A phenylalanine lies on a strand of FlbD, a flagellar protein from Bacillales, and the nanobody followed here gathers side chains from two loops around its ring. All structures and outcomes are computed, with binding judged by how a prediction model scores the interface and never by experiment.

Target: MIQLTNFKGSTFTINAMYIEKIESLPDTTITLVNGRKYFVQESETDVIQLSTAFYQAIGFKSWHMQAGEEDGR

Starting nanobody: QVQLQESGGGLVQPGGSLRLSCSASGSIYPIRVMGWYRQALGKQRELVANIALSGKTYYIDSVKGRFTISRDNAKNMVYLQMNSLKPEDTAVYFCNARLNDESRGGEISSYWGQGTQVTVSS

Folding the sequences together gives this model.
Amino acid sequence: MIQLTNFKGSTFTINAMYIEKIESLPDTTITLVNGRKYFVQESETDVIQLSTAFYQAIGFKSWHMQAGEEDGR
Amino acid sequence: QVQLQESGGGLVQPGGSLRLSCSASGSIYPIRVMGWYRQALGKQRELVANIALSGKTYYIDSVKGRFTISRDNAKNMVYLQMNSLKPEDTAVYFCNARLNDESRGGEISSYWGQGTQVTVSS
Repeated sequence: MIQLTNFKGSTFTINAMYIEKIESLPDTTITLVNGRKYFVQESETDVIQLSTAFYQAIGFKSWHMQAGEEDGR
Repeated sequence: QVQLQESGGGLVQPGGSLRLSCSASGSIYPIRVMGWYRQALGKQRELVANIALSGKTYYIDSVKGRFTISRDNAKNMVYLQMNSLKPEDTAVYFCNARLNDESRGGEISSYWGQGTQVTVSS
């Protein structure tokens, strides 16, 4: 889970695995795989860094890999 | 619930200029991003320009230096000044407004105008 901030200043959390797209247009917009979209105060770079940290925390050392990931390492 | 009303489209010669206007009414939440999209015949709708409440802008490459987006936050108006128009700019131009809808947990709600035709032809 990663923690993000809406434009009311309240925090909320999402599963970074469900992020389909991050865009700066020009406010940062997160699109989830279910089609829902949110504006967040964090920059696109910040969201990428938070998501990367999440993936590293649950990544290769801690999780079994799905068959479809075998070739990419 | 947000209603958008565009104006300013028309027919213009290559190299000419047009200014599009859009008013938004009925919003009970601040409109985070207002913008213009366009749809040419037989093509998908594409972003042209956006402007955030802060005044920060975004343009697609093909319009940079020719188009200028601006907004009046007090009036909920957005404008697109289109200069040096080319036949490739011919399309229906749609106003768009995006806001955090607090009744939906802060999810973005997106609203569209009916569109205004811009035709660039000699």

Numbering runs sequentially along each chain, without an antibody scheme. That phenylalanine is target F39, which meets binder R32 and V33 from CDR1 and R98, N100 and I108 from CDR3. CDR2 covers target L25 and P26, while binder R32, E102 and E107 form salt bridges with target D27, K8 and R36, respectively. Every edit is to the binder, made on the best design so far, the incumbent.

## Trial 1: Along CDR3

N100Y, G106S and I108A sharply reduce predicted binding. In the incumbent, N100 rests on target F39 and G106 grazes Y38, while I108 lies against target K37, Y38 and F39 and hydrogen-bonds to K37, backbone to backbone. The variant cannot be placed reliably. Alanine plausibly leaves too little hydrophobic surface, but the edits are not separated.

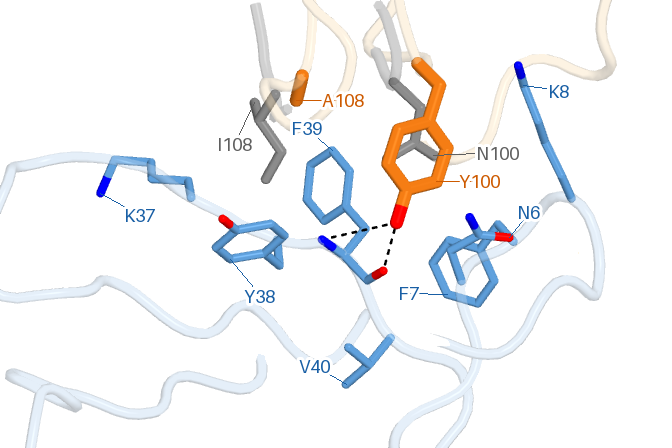
I108A and N100Y near target F7, K37, Y38 and F39, with old side chains gray, new ones orange and target residues blue. Here and below, any dashes link polar atoms that lie close in one sampled model; only those that persist from model to model count as bonds in the text.

## Trial 2: Position 57

T57W leaves predicted binding essentially unchanged. Like threonine, the much larger tryptophan only brushes target P26 from CDR2. Binder L47 gains contact with target L25, to no evident benefit, and the edit is dropped.

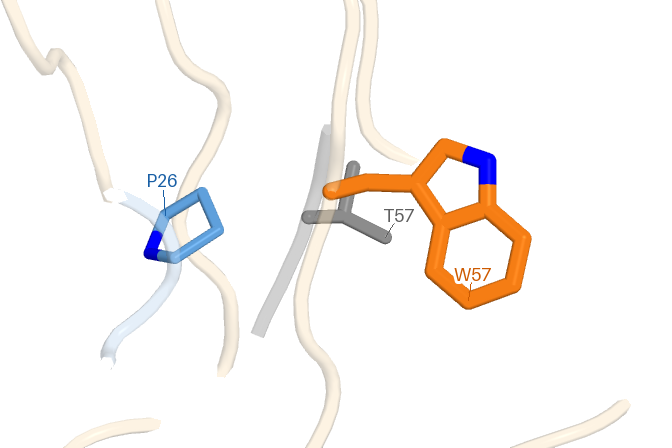
T57W beside target P26.

## Trial 3: CDR1 and position 106

With R32H, V33T and G106N, the score is about level. Histidine keeps the contacts with target F7 and F39, exchanging the D27 salt bridge for a hydrogen bond. Threonine loosens valine's hold on F39 and leaves D27, while N106 skims target N6, K8 and Y38. The incumbent stays.

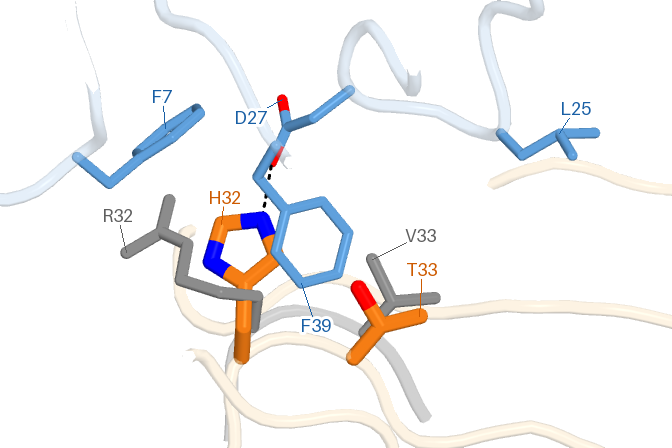
R32H and V33T among target F7, L25, D27 and F39.

## Trial 4: CDR2 and position 106

A52S, T57I and G106N make a better predicted binder. Serine sits on target P26 as alanine did, and positions 57 and 106 remain peripheral. Elsewhere, binder R32 settles against target D27 and binder K56 gains a salt bridge to it. Better engagement of this acid may explain the gain, though no edit can be singled out. All three carry forward.

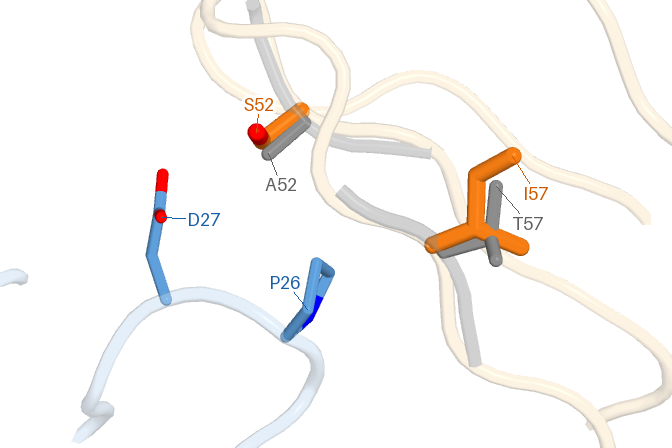
A52S and T57I near target P26 and D27.

## Trial 5: Position 105

G105R makes no real difference to predicted binding. Glycine and arginine alike hardly reach target Y38, so the added charge appears to find no partner in this stretch of CDR3. It is not kept.

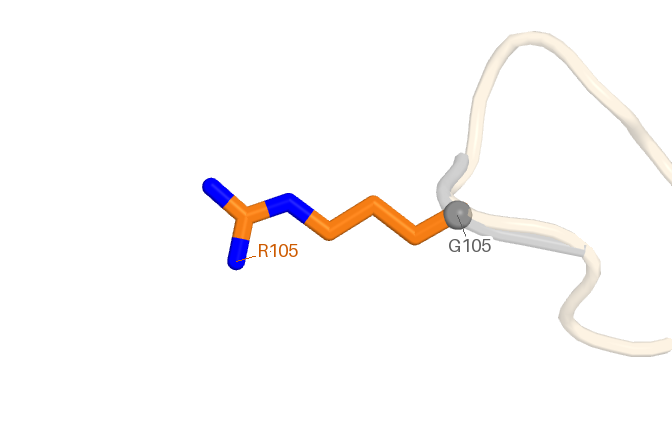
G105R, with no target residue close enough to draw.

## Trial 6: Positions 58, 99 and 108

Y58Q, L99W and I108M are far inferior by the score, and no dependable pose emerges. Y58 had covered target L25 and P26, a nonpolar patch that glutamine may suit poorly. Tryptophan adds bulk where L99 only grazed target F39, and flexible methionine replaces isoleucine's branched shape against the strand.

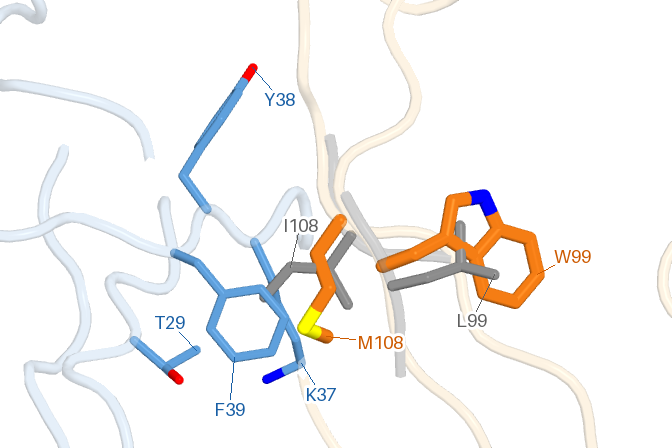
I108M and L99W near target K37, Y38 and F39.

## Trial 7: The same positions

Y58F, L99A and I108T also give a much poorer predicted binder, with an uncertain pose. Phenylalanine keeps the ring that covered target L25 and P26, while alanine shortens a marginal contact. Threonine brings a hydroxyl to where I108 met aromatic side chains, a possible but unisolated cause.

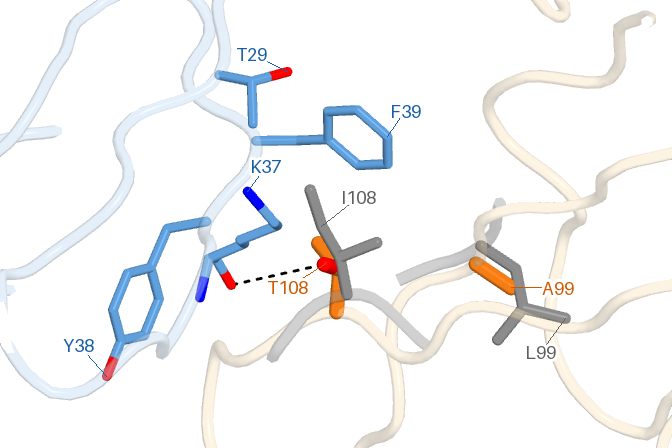
I108T and L99A near target K37, Y38 and F39.

## Trial 8: Positions 50, 107 and 108

Predicted binding falls steeply with N50L, E107V and I108F. Leucine cannot make N50's side-chain hydrogen bond to the target L25 backbone, valine cannot replace E107's salt bridge with target R36, and phenylalanine may crowd the strand. Without a trustworthy pose, these remain inferences.

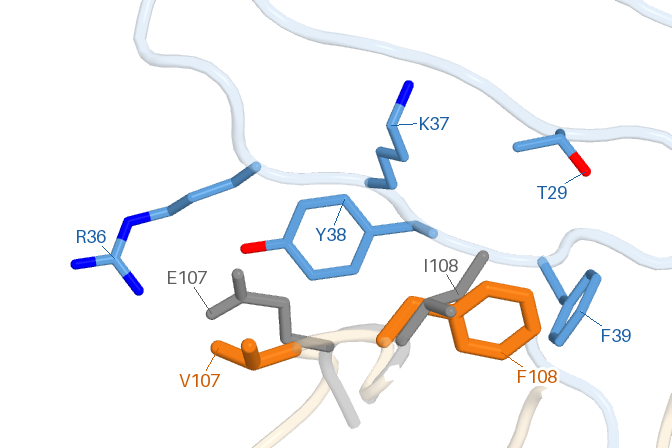
I108F and E107V, laid onto the earlier design's pose, beside target R36, K37, Y38 and F39.

## Trial 9: Positions 33, 99 and 100

V33I, L99Y and N100I greatly reduce predicted binding. I33 keeps target F39 but loses D27, and Y99 finds no stable contact. I100 does lie against target F7 and F39, yet binder R98 leaves F39 and R32 fits less closely against D27. The extra hydrophobic bulk may displace its neighbors.

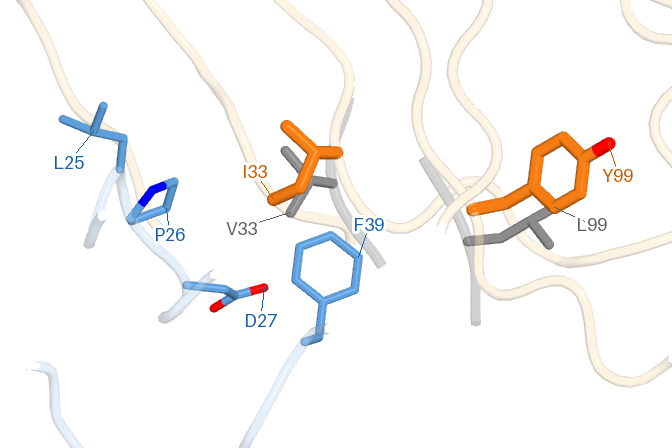
V33I and L99Y near target L25, P26, D27 and F39.

## Trial 10: Position 98

R98H alone is far inferior by the score. Histidine still lies against target F39, so the contacts do not explain the drop. A short, rigid ring may fit this CDR3 position less well than a flexible chain.

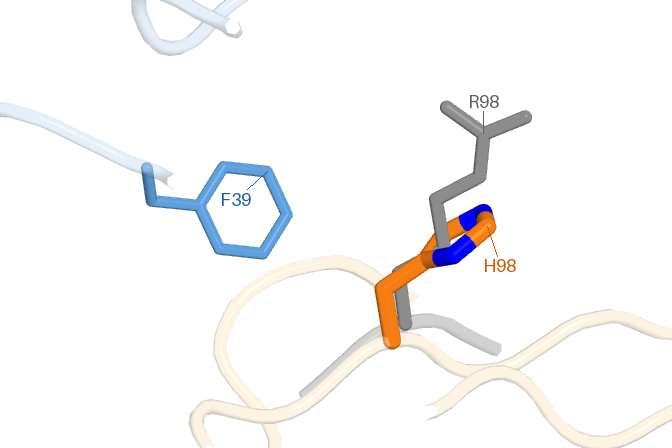
R98H beside target F39.

## Trial 11: Positions 33, 98 and 108

V33I, R98S and I108V yield a poorer predicted binder. All three positions keep their target partners, and valine, branched like isoleucine, preserves the backbone hydrogen bond to K37. Smaller side chains at 98 and 108 may cover F39 less fully, but the contacts leave the cause open.

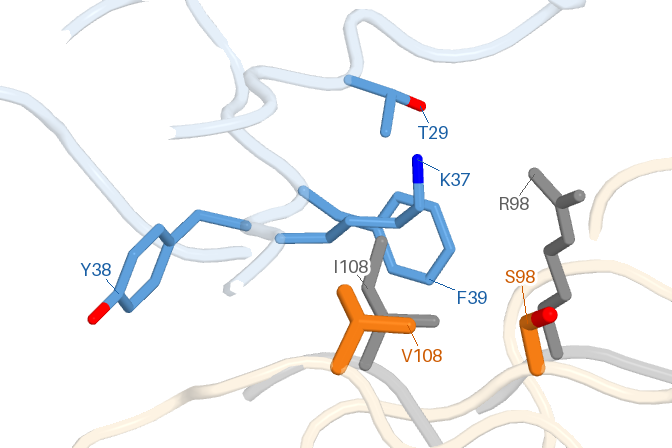
I108V and R98S near target K37, Y38 and F39.

## Trial 12: CDR2 and position 105

Predicted binding is improved by I51W, Y58M and G105R. Methionine takes over tyrosine's nonpolar contacts with target L25 and P26. Position 51 still makes no lasting contact, and R105, neutral alone earlier, stays marginal. Binder S52 and S54 now hydrogen-bond to target D27 as the K56 salt bridge disappears, suggesting a subtle repositioning of CDR2. The three edits enter the incumbent together.

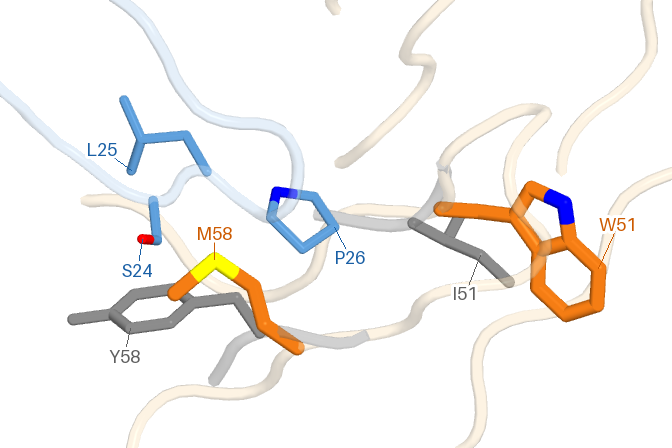
Y58M and I51W near target S24, L25 and P26.

## Trial 13: Position 100

N100Q is superior by the score and is kept. Asparagine only grazed target N6 and F39. Glutamine, one methylene longer, rests on N6 and hydrogen-bonds to the target F7 backbone, while binder E107 regains contact with target Y38. The extra reach likely delivers the amide to its partner.

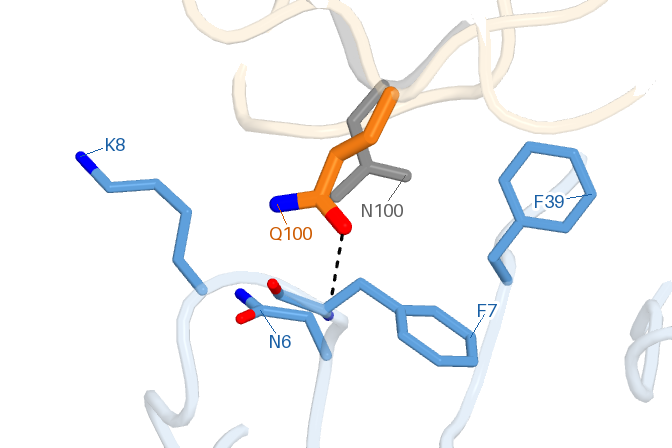
N100Q among target N6, F7, K8 and F39.

## Trial 14: Positions 32, 50 and 108

R32E, N50K and I108L cut predicted binding drastically, leaving no credible pose. Glutamate puts a negative charge where R32 paired with target D27, inviting repulsion. Lysine replaces the amide that bonded to the target L25 backbone, and leucine shifts the branch point at 108. Any of these could contribute.

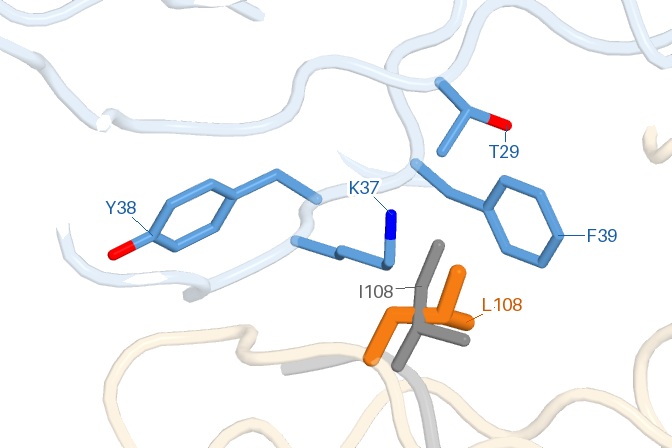
I108L beside target K37, Y38 and F39.

## Trial 15: Positions 32, 98 and 99

R32P, R98K and L99Y produce a far poorer predicted binder. Proline retains target F7 but gives up F39 and the D27 salt bridge. K98 stays on F39, and Y99 has no persistent partner. Binder Q100 gains contact with F39 and its backbone, and E102 bonds to target N6 while loosening against K8, apparently without making up the losses.

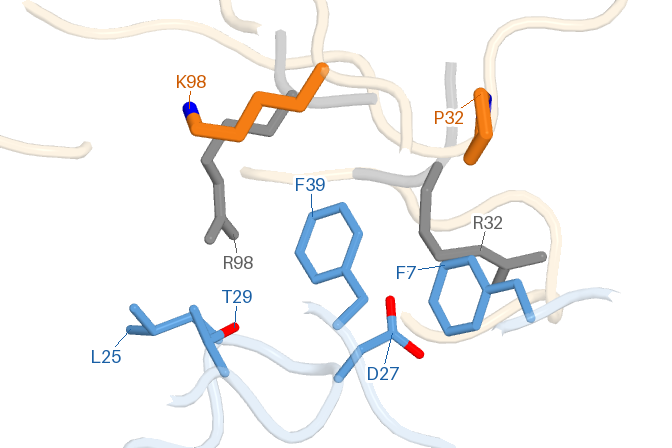
R32P and R98K near target F7, D27 and F39.

## Trial 16: Position 98

R98Q leaves predicted binding about where it was. Glutamine lies on target F39 as arginine did, although binder R32 sits less closely against target D27. Positive charge at 98 therefore seems dispensable. The incumbent stands.

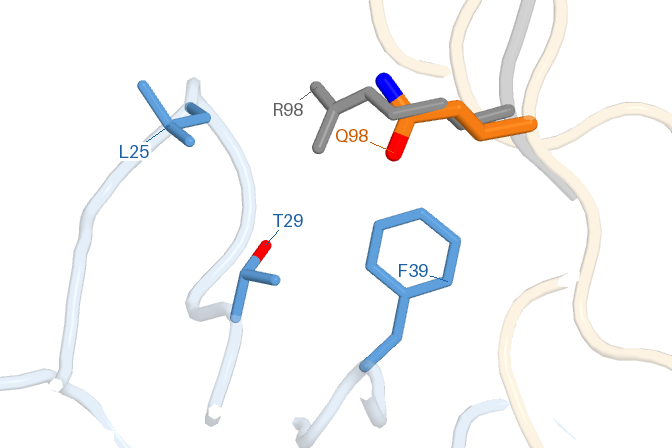
R98Q near target L25, T29 and F39.

## The resulting design

The best design comes from trial 13 and carries I51W, A52S, T57I, Y58M, N100Q, G105R and G106N. Its interface is confidently modelled, and its predicted binding is far better than the start's.

Final nanobody: QVQLQESGGGLVQPGGSLRLSCSASGSIYPIRVMGWYRQALGKQRELVANWSLSGKIMYIDSVKGRFTISRDNAKNMVYLQMNSLKPEDTAVYFCNARLQDESRRNEISSYWGQGTQVTVSS

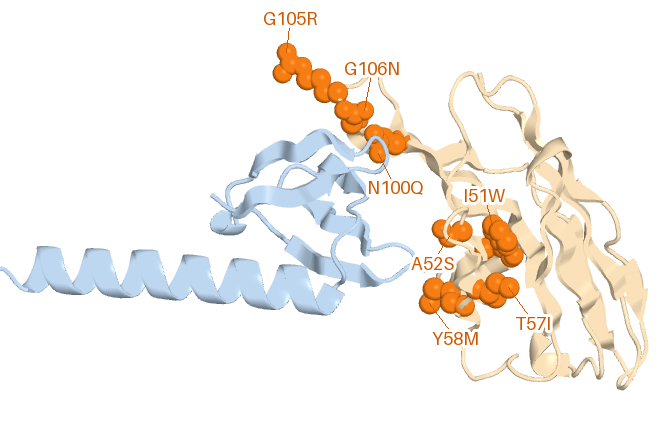
The whole final complex, with the target pale blue, the binder pale orange and side chains that differ from the start as orange spheres.

## What FlbD asks of a binder

The predictions favor surrounding target F39 with binder R32, V33, I108 and a flexible arginine or glutamine at 98. I108 also pairs with the target strand at K37. Every variant replacing it scores lower, though always alongside other edits.

Polar groups complete the modelled interface. Glutamine at 100, the only gain traced to a single edit, reaches the target F7 backbone, and N50 bonds to that of L25. Target D27 takes R32 and the serines at 52 and 54, while target K8 and R36 take glutamates at 102 and 107. Nonpolar M58 covers target L25 and P26.

The predictions argue clearly against histidine at 98. On evidence from combined edits, they also discourage glutamate or proline at 32, bulky aromatics at 99, and tyrosine or isoleucine at 100. Enlarging the peripheral side chain at 57 or 105 offers little on its own.